Designing a minibinder against an Amnibacterium lactoylglutathione lyase family enzyme

A binder at this site has to cover greasy side chains on strands and proline-rich loops while accommodating the charged groups scattered among them. The target is a catechol 2,3-dioxygenase-like lactoylglutathione lyase family enzyme from Amnibacterium, possibly a single domain, and the binder is a helical protein of 73 residues. Every structure and outcome here reflects a computed view of the interface, with nothing measured at the bench.

Target sequence: MAVLSVAQPVEDQDRAIEFYRDVLGFEVVRDAALSGGARWVEVAPPGSPVSVALVDRNGPVPLGVRVGVPHIDLLHETLQRDEIDVDDAVIRTPSAPAMFTVRDPDGNTVVLVEVPGD

Starting binder: SRERTYAIEMYIFALEMGYSDEQIFEALAAAPDELSPLQRKYAIFILEIIANNEKLSSEELRRRARELAERLR

The two are predicted to dock like this:
């Protein structure tokens, strides 16, 4: 199990990129257009396996922690049995790993995505 | 919508796993008639992301993504 990214809410993604890049020495790892003018931006220190997602606080991309897990169906079944606030089902498409979301006691979302084990 | 949010997450995770827009498109295009109704909704949103992604996708890929999205509607 590993953290993939942590979202940081920002007011202006370009201004935030300048701070992380020019002040902290991070690299832009991903910068992808989404629909409706939204944008997915990740920055990280060189060589870091974990990134910071710079998320427009007013945009459609949710905040949260994104975590890679092995054996996602077993985890989903366990959390559902324990009456944890999770999606009704594991979500699957041909183009992406299987995933579901969970809420912590404060209502923060964690997004769990299936990745290969070691 | 909730489906749009999940489609965004699926696209993001594919990118985080190292897939290109072309690889994501080809996965959706391989067997479009086998998609469930819910998977079809997700696929339409993902194809619209690819269709508008001038940073990462070629003009030809964006056109193909628009065409497949329209076919799935």
């Amino acid at each position: 199990m590993a953290v993939l990214s942590v979202a940081q809410p920002v007011e202006d993604q370009d201004r935030a990129i300048e701070f992380y890049r020019d002040v902290l020495g991070f690299e832009v790892v991903r910068d992808a257009a989404l629909s409706g003018g939204a944008r997915w931006v990740e920055v990280a220190p060189p060589g870091s396996p974990v990134s910071v997602a710079l998320v427009d606080r007013n945009g459609p991309v949710p905040l949260g922690v994104r975590v890679g897990v092995p054996h996602i169906d077993l985890l989903h079944e366990t959390l559902q049995r324990d009456e944890i606030d999770v999606d009704d089902a594991v979500i699957r498409t041909p183009s992406a790993p299987a995933m579901f979301t969970v809420r912590d006691p404060d209502g923060n979302t964690v997004v769990l995505v299936e990745v290969p084990g070691d | 919508s909730r489906e749009r949010t999940y489609a965004i997450e699926m696209y993001i995770f594919a990118l985080e796993m190292g897939y290109s827009d072309e690889q994501i498109f080809e996965a959706l295009a391989a067997a479009p008639d086998e998609l469930s109704p819910l998977q079809r909704k997700y696929a339409i949103f993902i194809l619209e992301i690819i269709a508008n992604n001038e940073k990462l996708s070629s003009e030809e890929l964006r056109r193909r993504a628009r065409e497949l999205a329209e076919r799935l509607r």

Mutations are always in the binder. Each mutant is made from the baseline, the best design so far, and compared with it.

Before I12Q goes on the order sheet, does it hurt binding? Yes, predicted binding suffers badly. Binder Ile12, in helix 1, rests against target Trp40, and with glutamine there the binder cannot be placed reliably. A polar amide is probably a poor substitute for hydrocarbon against that ring.

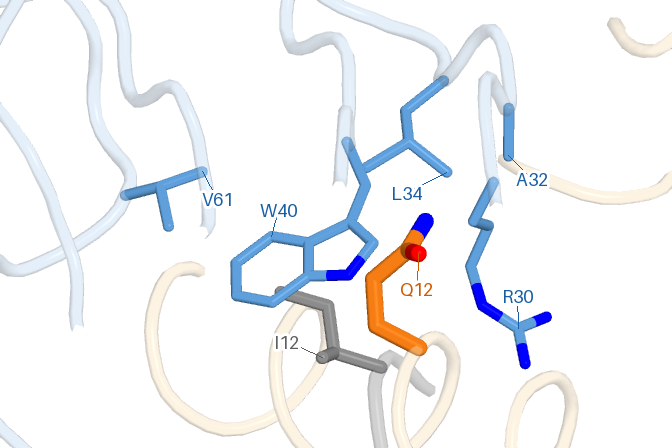
I12Q, with the old side chain gray, the new one orange, and target residues including Leu34 and Trp40 blue. In every panel, a dashed line is a polar contact in that particular model; a bond that most other predictions lack is treated as absent in the text.

Is I8F/I12V expected to increase affinity? No, a decrease is expected. In helix 1, binder Ile8 only grazes target Leu34 and Val61, while its neighbour Ile12 meets target Trp40. The mutant's binding geometry is uncertain. Phenylalanine may crowd its surroundings, or valine may cover the tryptophan less well.

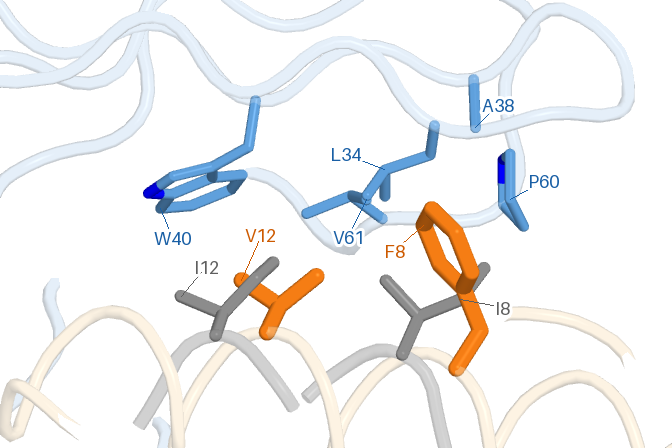
I8F/I12V beside target Leu34, Trp40, Pro60 and Val61.

Does Y19L/I24L compromise binding? Yes, modelled binding is compromised. Binder Tyr19, in a loop, and Ile24, in helix 2, merely brush target Ser95. Such light contacts do not explain why the mutant lacks a dependable docked position.

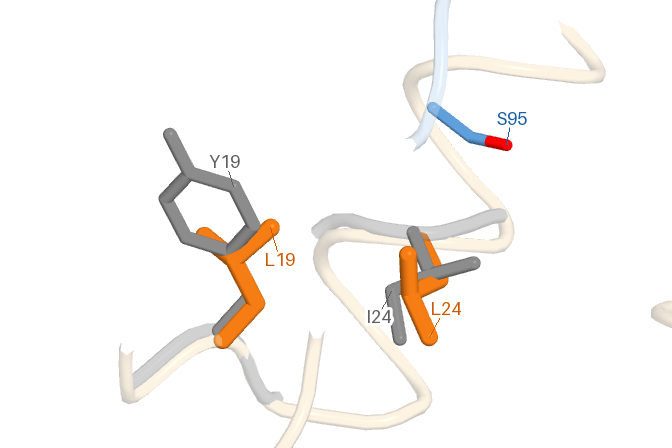
Y19L/I24L beside target Ser95.

Does the A14L mutant gain or lose affinity? It is predicted to lose a great deal. Binder Ala14, in helix 1, lies just within reach of target Ser95 and Pro97. Leucine yields no convincing complex, suggesting that this loop leaves little room for a larger side chain.

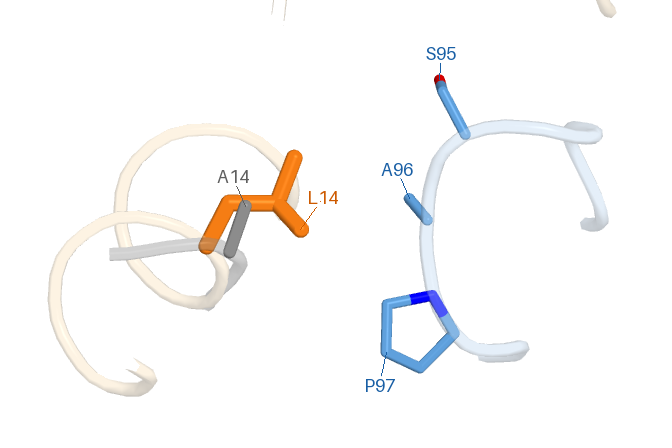
A14L beside target Ser95, Ala96 and Pro97.

M10L/F13Y: keep or toss? Either, since predicted binding is about the same, and the baseline stays. In helix 1, binder Leu10 retains methionine's contacts with target Ile91, Thr93 and Ala96 and adds Met99. Binder Phe13 touches target Leu4, Arg66, Met99, Val111 and Val113, of which tyrosine retains only Val113. Gains and losses may cancel.

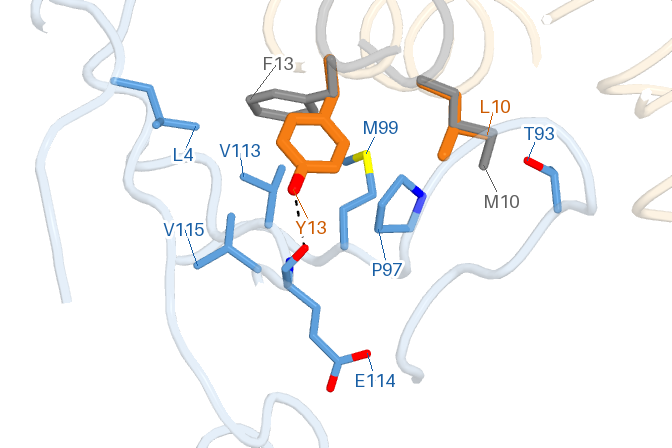
M10L/F13Y near target Leu4, Thr93, Met99 and Val113.

Is E16R likely to reinforce the interaction? Yes, it is predicted to, and this mutant becomes the baseline. Binder Glu16, in helix 1, hydrogen-bonds to target Ser5 but sits near the like charge of target Glu42. Arginine forms a salt bridge with that glutamate and hydrogen-bonds to the target backbone at Leu4 and Pro49. These changes plausibly outweigh its proximity to positively charged target Arg30.

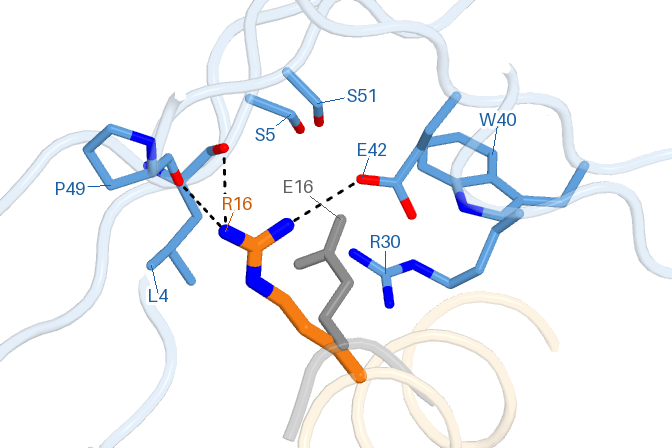
E16R among target Leu4, Arg30, Glu42 and Pro49.

Would ordering E9V mean giving up binding? Yes, the computed loss is large. Binder Glu9, in helix 1, makes a salt bridge with target Arg66 and lies against Met99 and Val111. With valine, no trustworthy arrangement emerges. Losing the charge pair is a likely cause, and valine also suits helices less well.

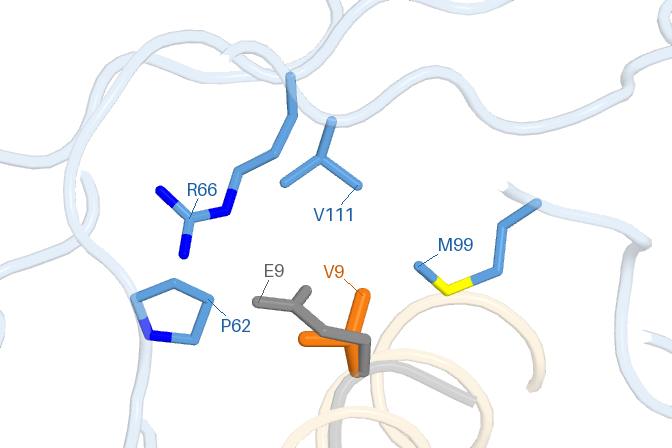
E9V near target Pro62, Arg66, Met99 and Val111.

Should M17F/I49Y raise affinity? No, little change is expected, and neither mutation is kept. Binder Met17, in helix 1, skims target Pro97 and Pro116, whereas phenylalanine presses against target Pro97, Val113 and Val115. In helix 3, binder Tyr49 keeps isoleucine's contact with target Leu34 and adds Ser35. However, binder Arg4 loses its hydrogen bond to that serine, perhaps offsetting the extra packing.

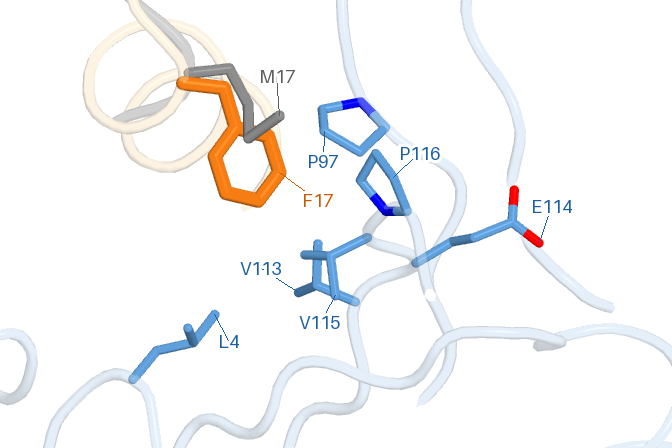
M17F near target Pro97, Val113, Val115 and Pro116.

Is binding compromised by E9G/F13Y? Yes, severely, according to the prediction. The mutations remove binder Glu9, the partner of target Arg66, and add a hydroxyl to the ring lying against target Val111 and Val113. The resulting complex is poorly defined. Since F13Y is tolerated alongside M10L, suspicion falls on glycine, which lacks the charge and tends to loosen helices.

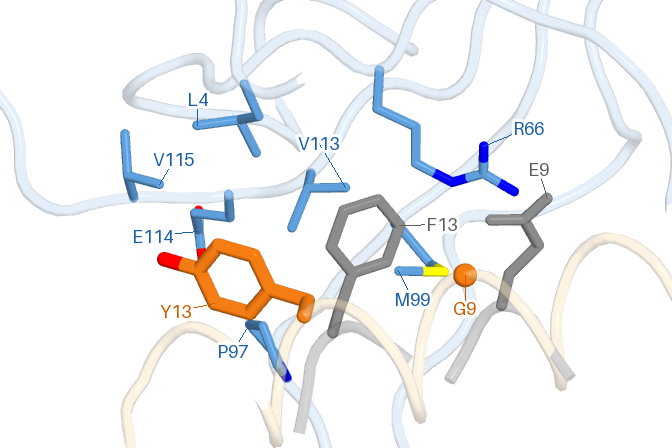
E9G/F13Y near target Leu4, Arg66, Met99 and Val113.

Does affinity rise or fall with E9A/L28F? Predicted affinity falls sharply. In the baseline, binder Glu9 pairs with target Arg66, and binder Leu28, in helix 2, touches target Ser95. The mutant finds no clear seat. Alanine favors helices, so the missing carboxylate is the simplest explanation shared with valine and glycine, although L28F's contribution is not isolated.

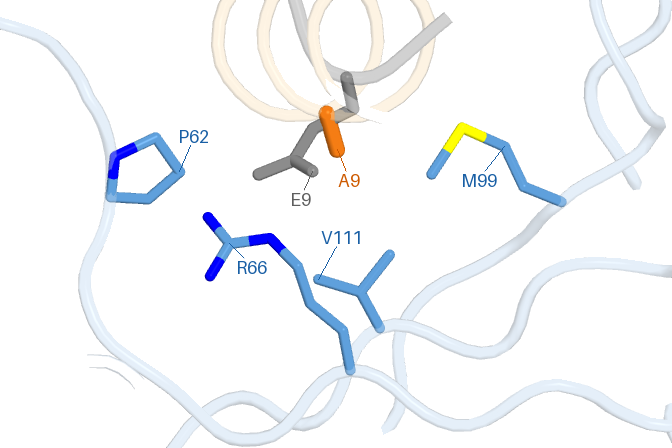
E9A near target Pro62, Arg66, Met99 and Val111.

Keep or toss M10L/F13N? Keep, because predicted binding improves, and both mutations enter the baseline. Binder Leu10 trades target Thr93 for Met99 while retaining Ile91 and Ala96. Of phenylalanine's partners, binder Asn13 holds only target Pro97 and Val113. Binder Ala14 and Ile24 now settle against target Ala96 and Ser95 respectively, though binder Arg16 loses its hydrogen bonds to the target backbone. A closer fit along the Ser95 loop may explain the gain, which belongs to the pair.

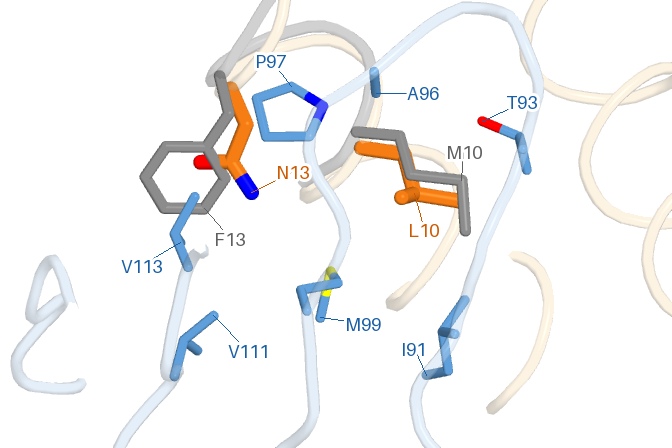
M10L/F13N near target Ile91, Ala96, Pro97, Met99 and Val113.

Is the interaction likely to be strengthened by I12D/N13I? No, it is predicted to weaken. Binder Asp12 still touches target Trp40 and gains a salt bridge with Arg30, but approaches the negative charge of target Glu42. Binder Ile13 adds target Met99 to asparagine's contacts. Repulsion and the cost of stripping water from aspartate may outweigh these additions.

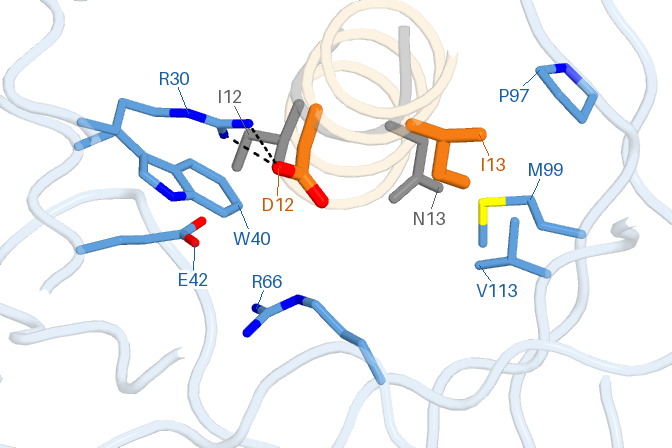
I12D/N13I near target Arg30, Trp40, Glu42 and Met99.

Before Y11G/Y42D is ordered, does it harm binding? Yes, modelled binding suffers greatly. Binder Tyr11, in helix 1, covers target Leu34, and binder Tyr42, in helix 3, covers target Ile91 and Thr93. Without these rings, the binder's placement becomes unreliable. Lost packing or a less stable fold could be responsible, at either position.

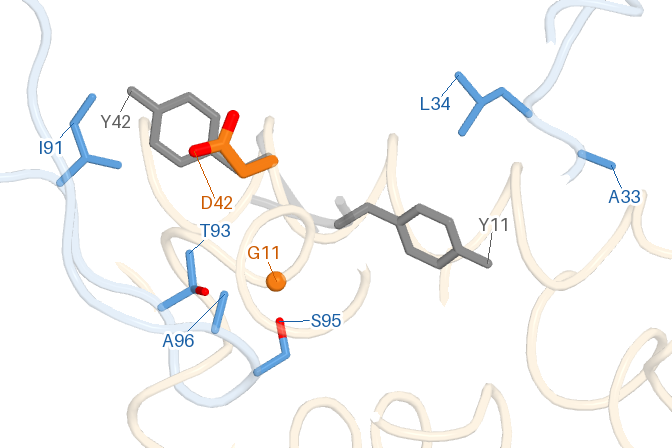
Y11G/Y42D laid onto the baseline's pose, near target Leu34, Ile91 and Thr93.

Is higher affinity expected from M17L? Yes, an increase is expected, and leucine joins the baseline. Binder Met17 and its replacement both lean on target Pro97, so the contacts do not explain the gain. Leucine's lower flexibility may make it less costly to hold in place.

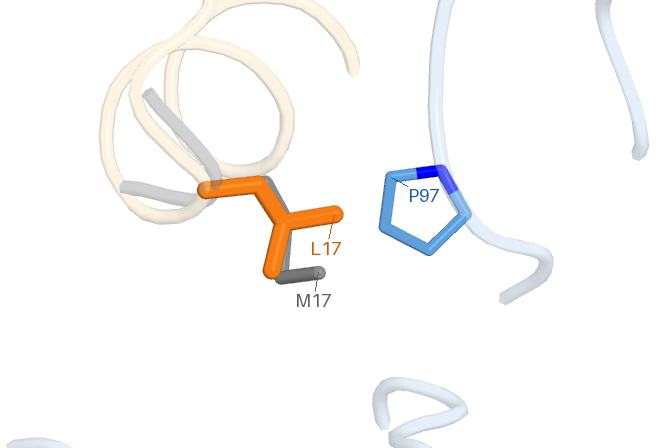
M17L beside target Pro97.

Does Y6F/R16P impair binding? Yes, the predicted damage is large. In helix 1, binder Tyr6 hydrogen-bonds to target Asp87 and touches Ile91, while binder Arg16 lies against target Leu4 and Arg30. No well-defined complex remains. Phenylalanine lacks the bonding hydroxyl and proline disrupts helices, so either could be the cause.

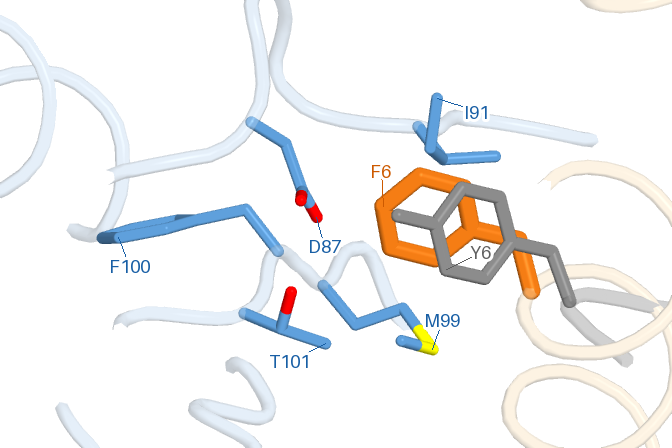
Y6F near target Asp87, Ile91 and Thr101.

Does the A14K/I49T mutant gain or lose affinity? It loses heavily in the prediction. Binder Lys14 keeps alanine's contact with target Ala96, adds Ser95 and hydrogen-bonds to the Pro94 backbone. Binder Thr49 retains target Leu34 and bonds to the Ser35 backbone. Yet binder Ala27 and Leu28 lose their hold on the target's Ser95 loop. As with A14L, bulk at position 14 may push this loop away, though I49T could contribute.

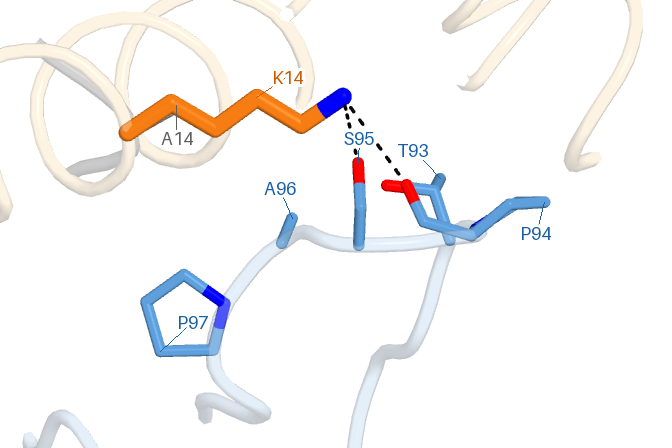
A14K beside target Pro94, Ser95 and Ala96.

Y19K/L28F: keep or toss, for binding? Keep, as computed binding improves, and both mutations are carried forward. Where binder Tyr19 scarcely reaches target Ser95, lysine hydrogen-bonds to its backbone. Binder Phe28 extends leucine's contact with target Ser95 to Thr93 and Pro94. Elsewhere, binder Arg2 loses both a salt bridge with target Asp87 and a close approach to target Arg103, and binder Asn13 leaves target Pro97. A better grip on the loop is plausible, but neither mutation is tested alone.

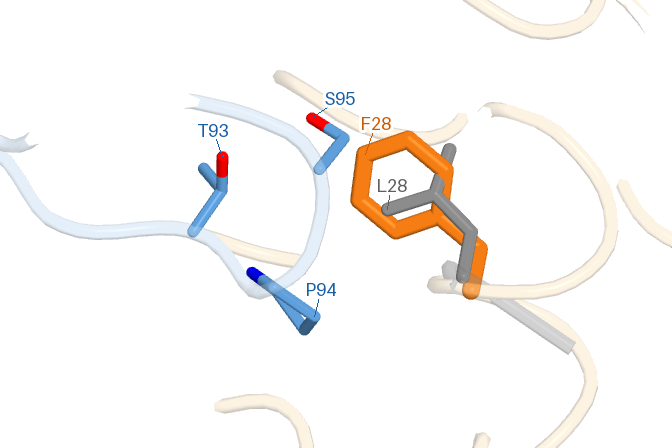
L28F beside target Thr93, Pro94 and Ser95.

The best design overall carries M10L/F13N/E16R/M17L/Y19K/L28F. It is predicted to bind far better than the starting binder, and its interface is modelled with confidence.

Final binder: SRERTYAIELYINALRLGKSDEQIFEAFAAAPDELSPLQRKYAIFILEIIANNEKLSSEELRRRARELAERLR

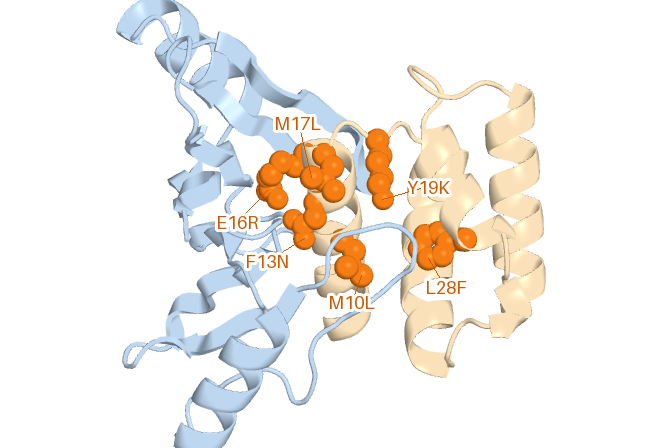
The whole final complex, with the target pale blue, the binder pale orange and side chains that differ from the start as orange spheres.

The predictions favor an interface carried by binder helix 1, with Glu9 paired to target Arg66 and hydrophobic Ile12 against target Trp40. Binder Leu10 lies against target Ile91 and Met99, and binder Leu17 against target Pro97. Position 13 need not be aromatic, since asparagine serves alongside Leu10. Arginine is preferred to glutamate at binder position 16, although its salt bridge with target Glu42 is absent from the final model. Binder Tyr6, Tyr11 and Tyr42 appear worth retaining, and Lys19 with Phe28 suits the target's Ser95 loop, though all this evidence comes from paired mutations.

The predictions disfavor removing the binder's acid at position 9, placing polar groups at 12, or enlarging Ala14. Mutants that put glycine or proline into helix 1 also fare poorly. Extra contacts alone do not ensure better predicted binding, so each should be weighed against the packing it displaces and the charges it brings together.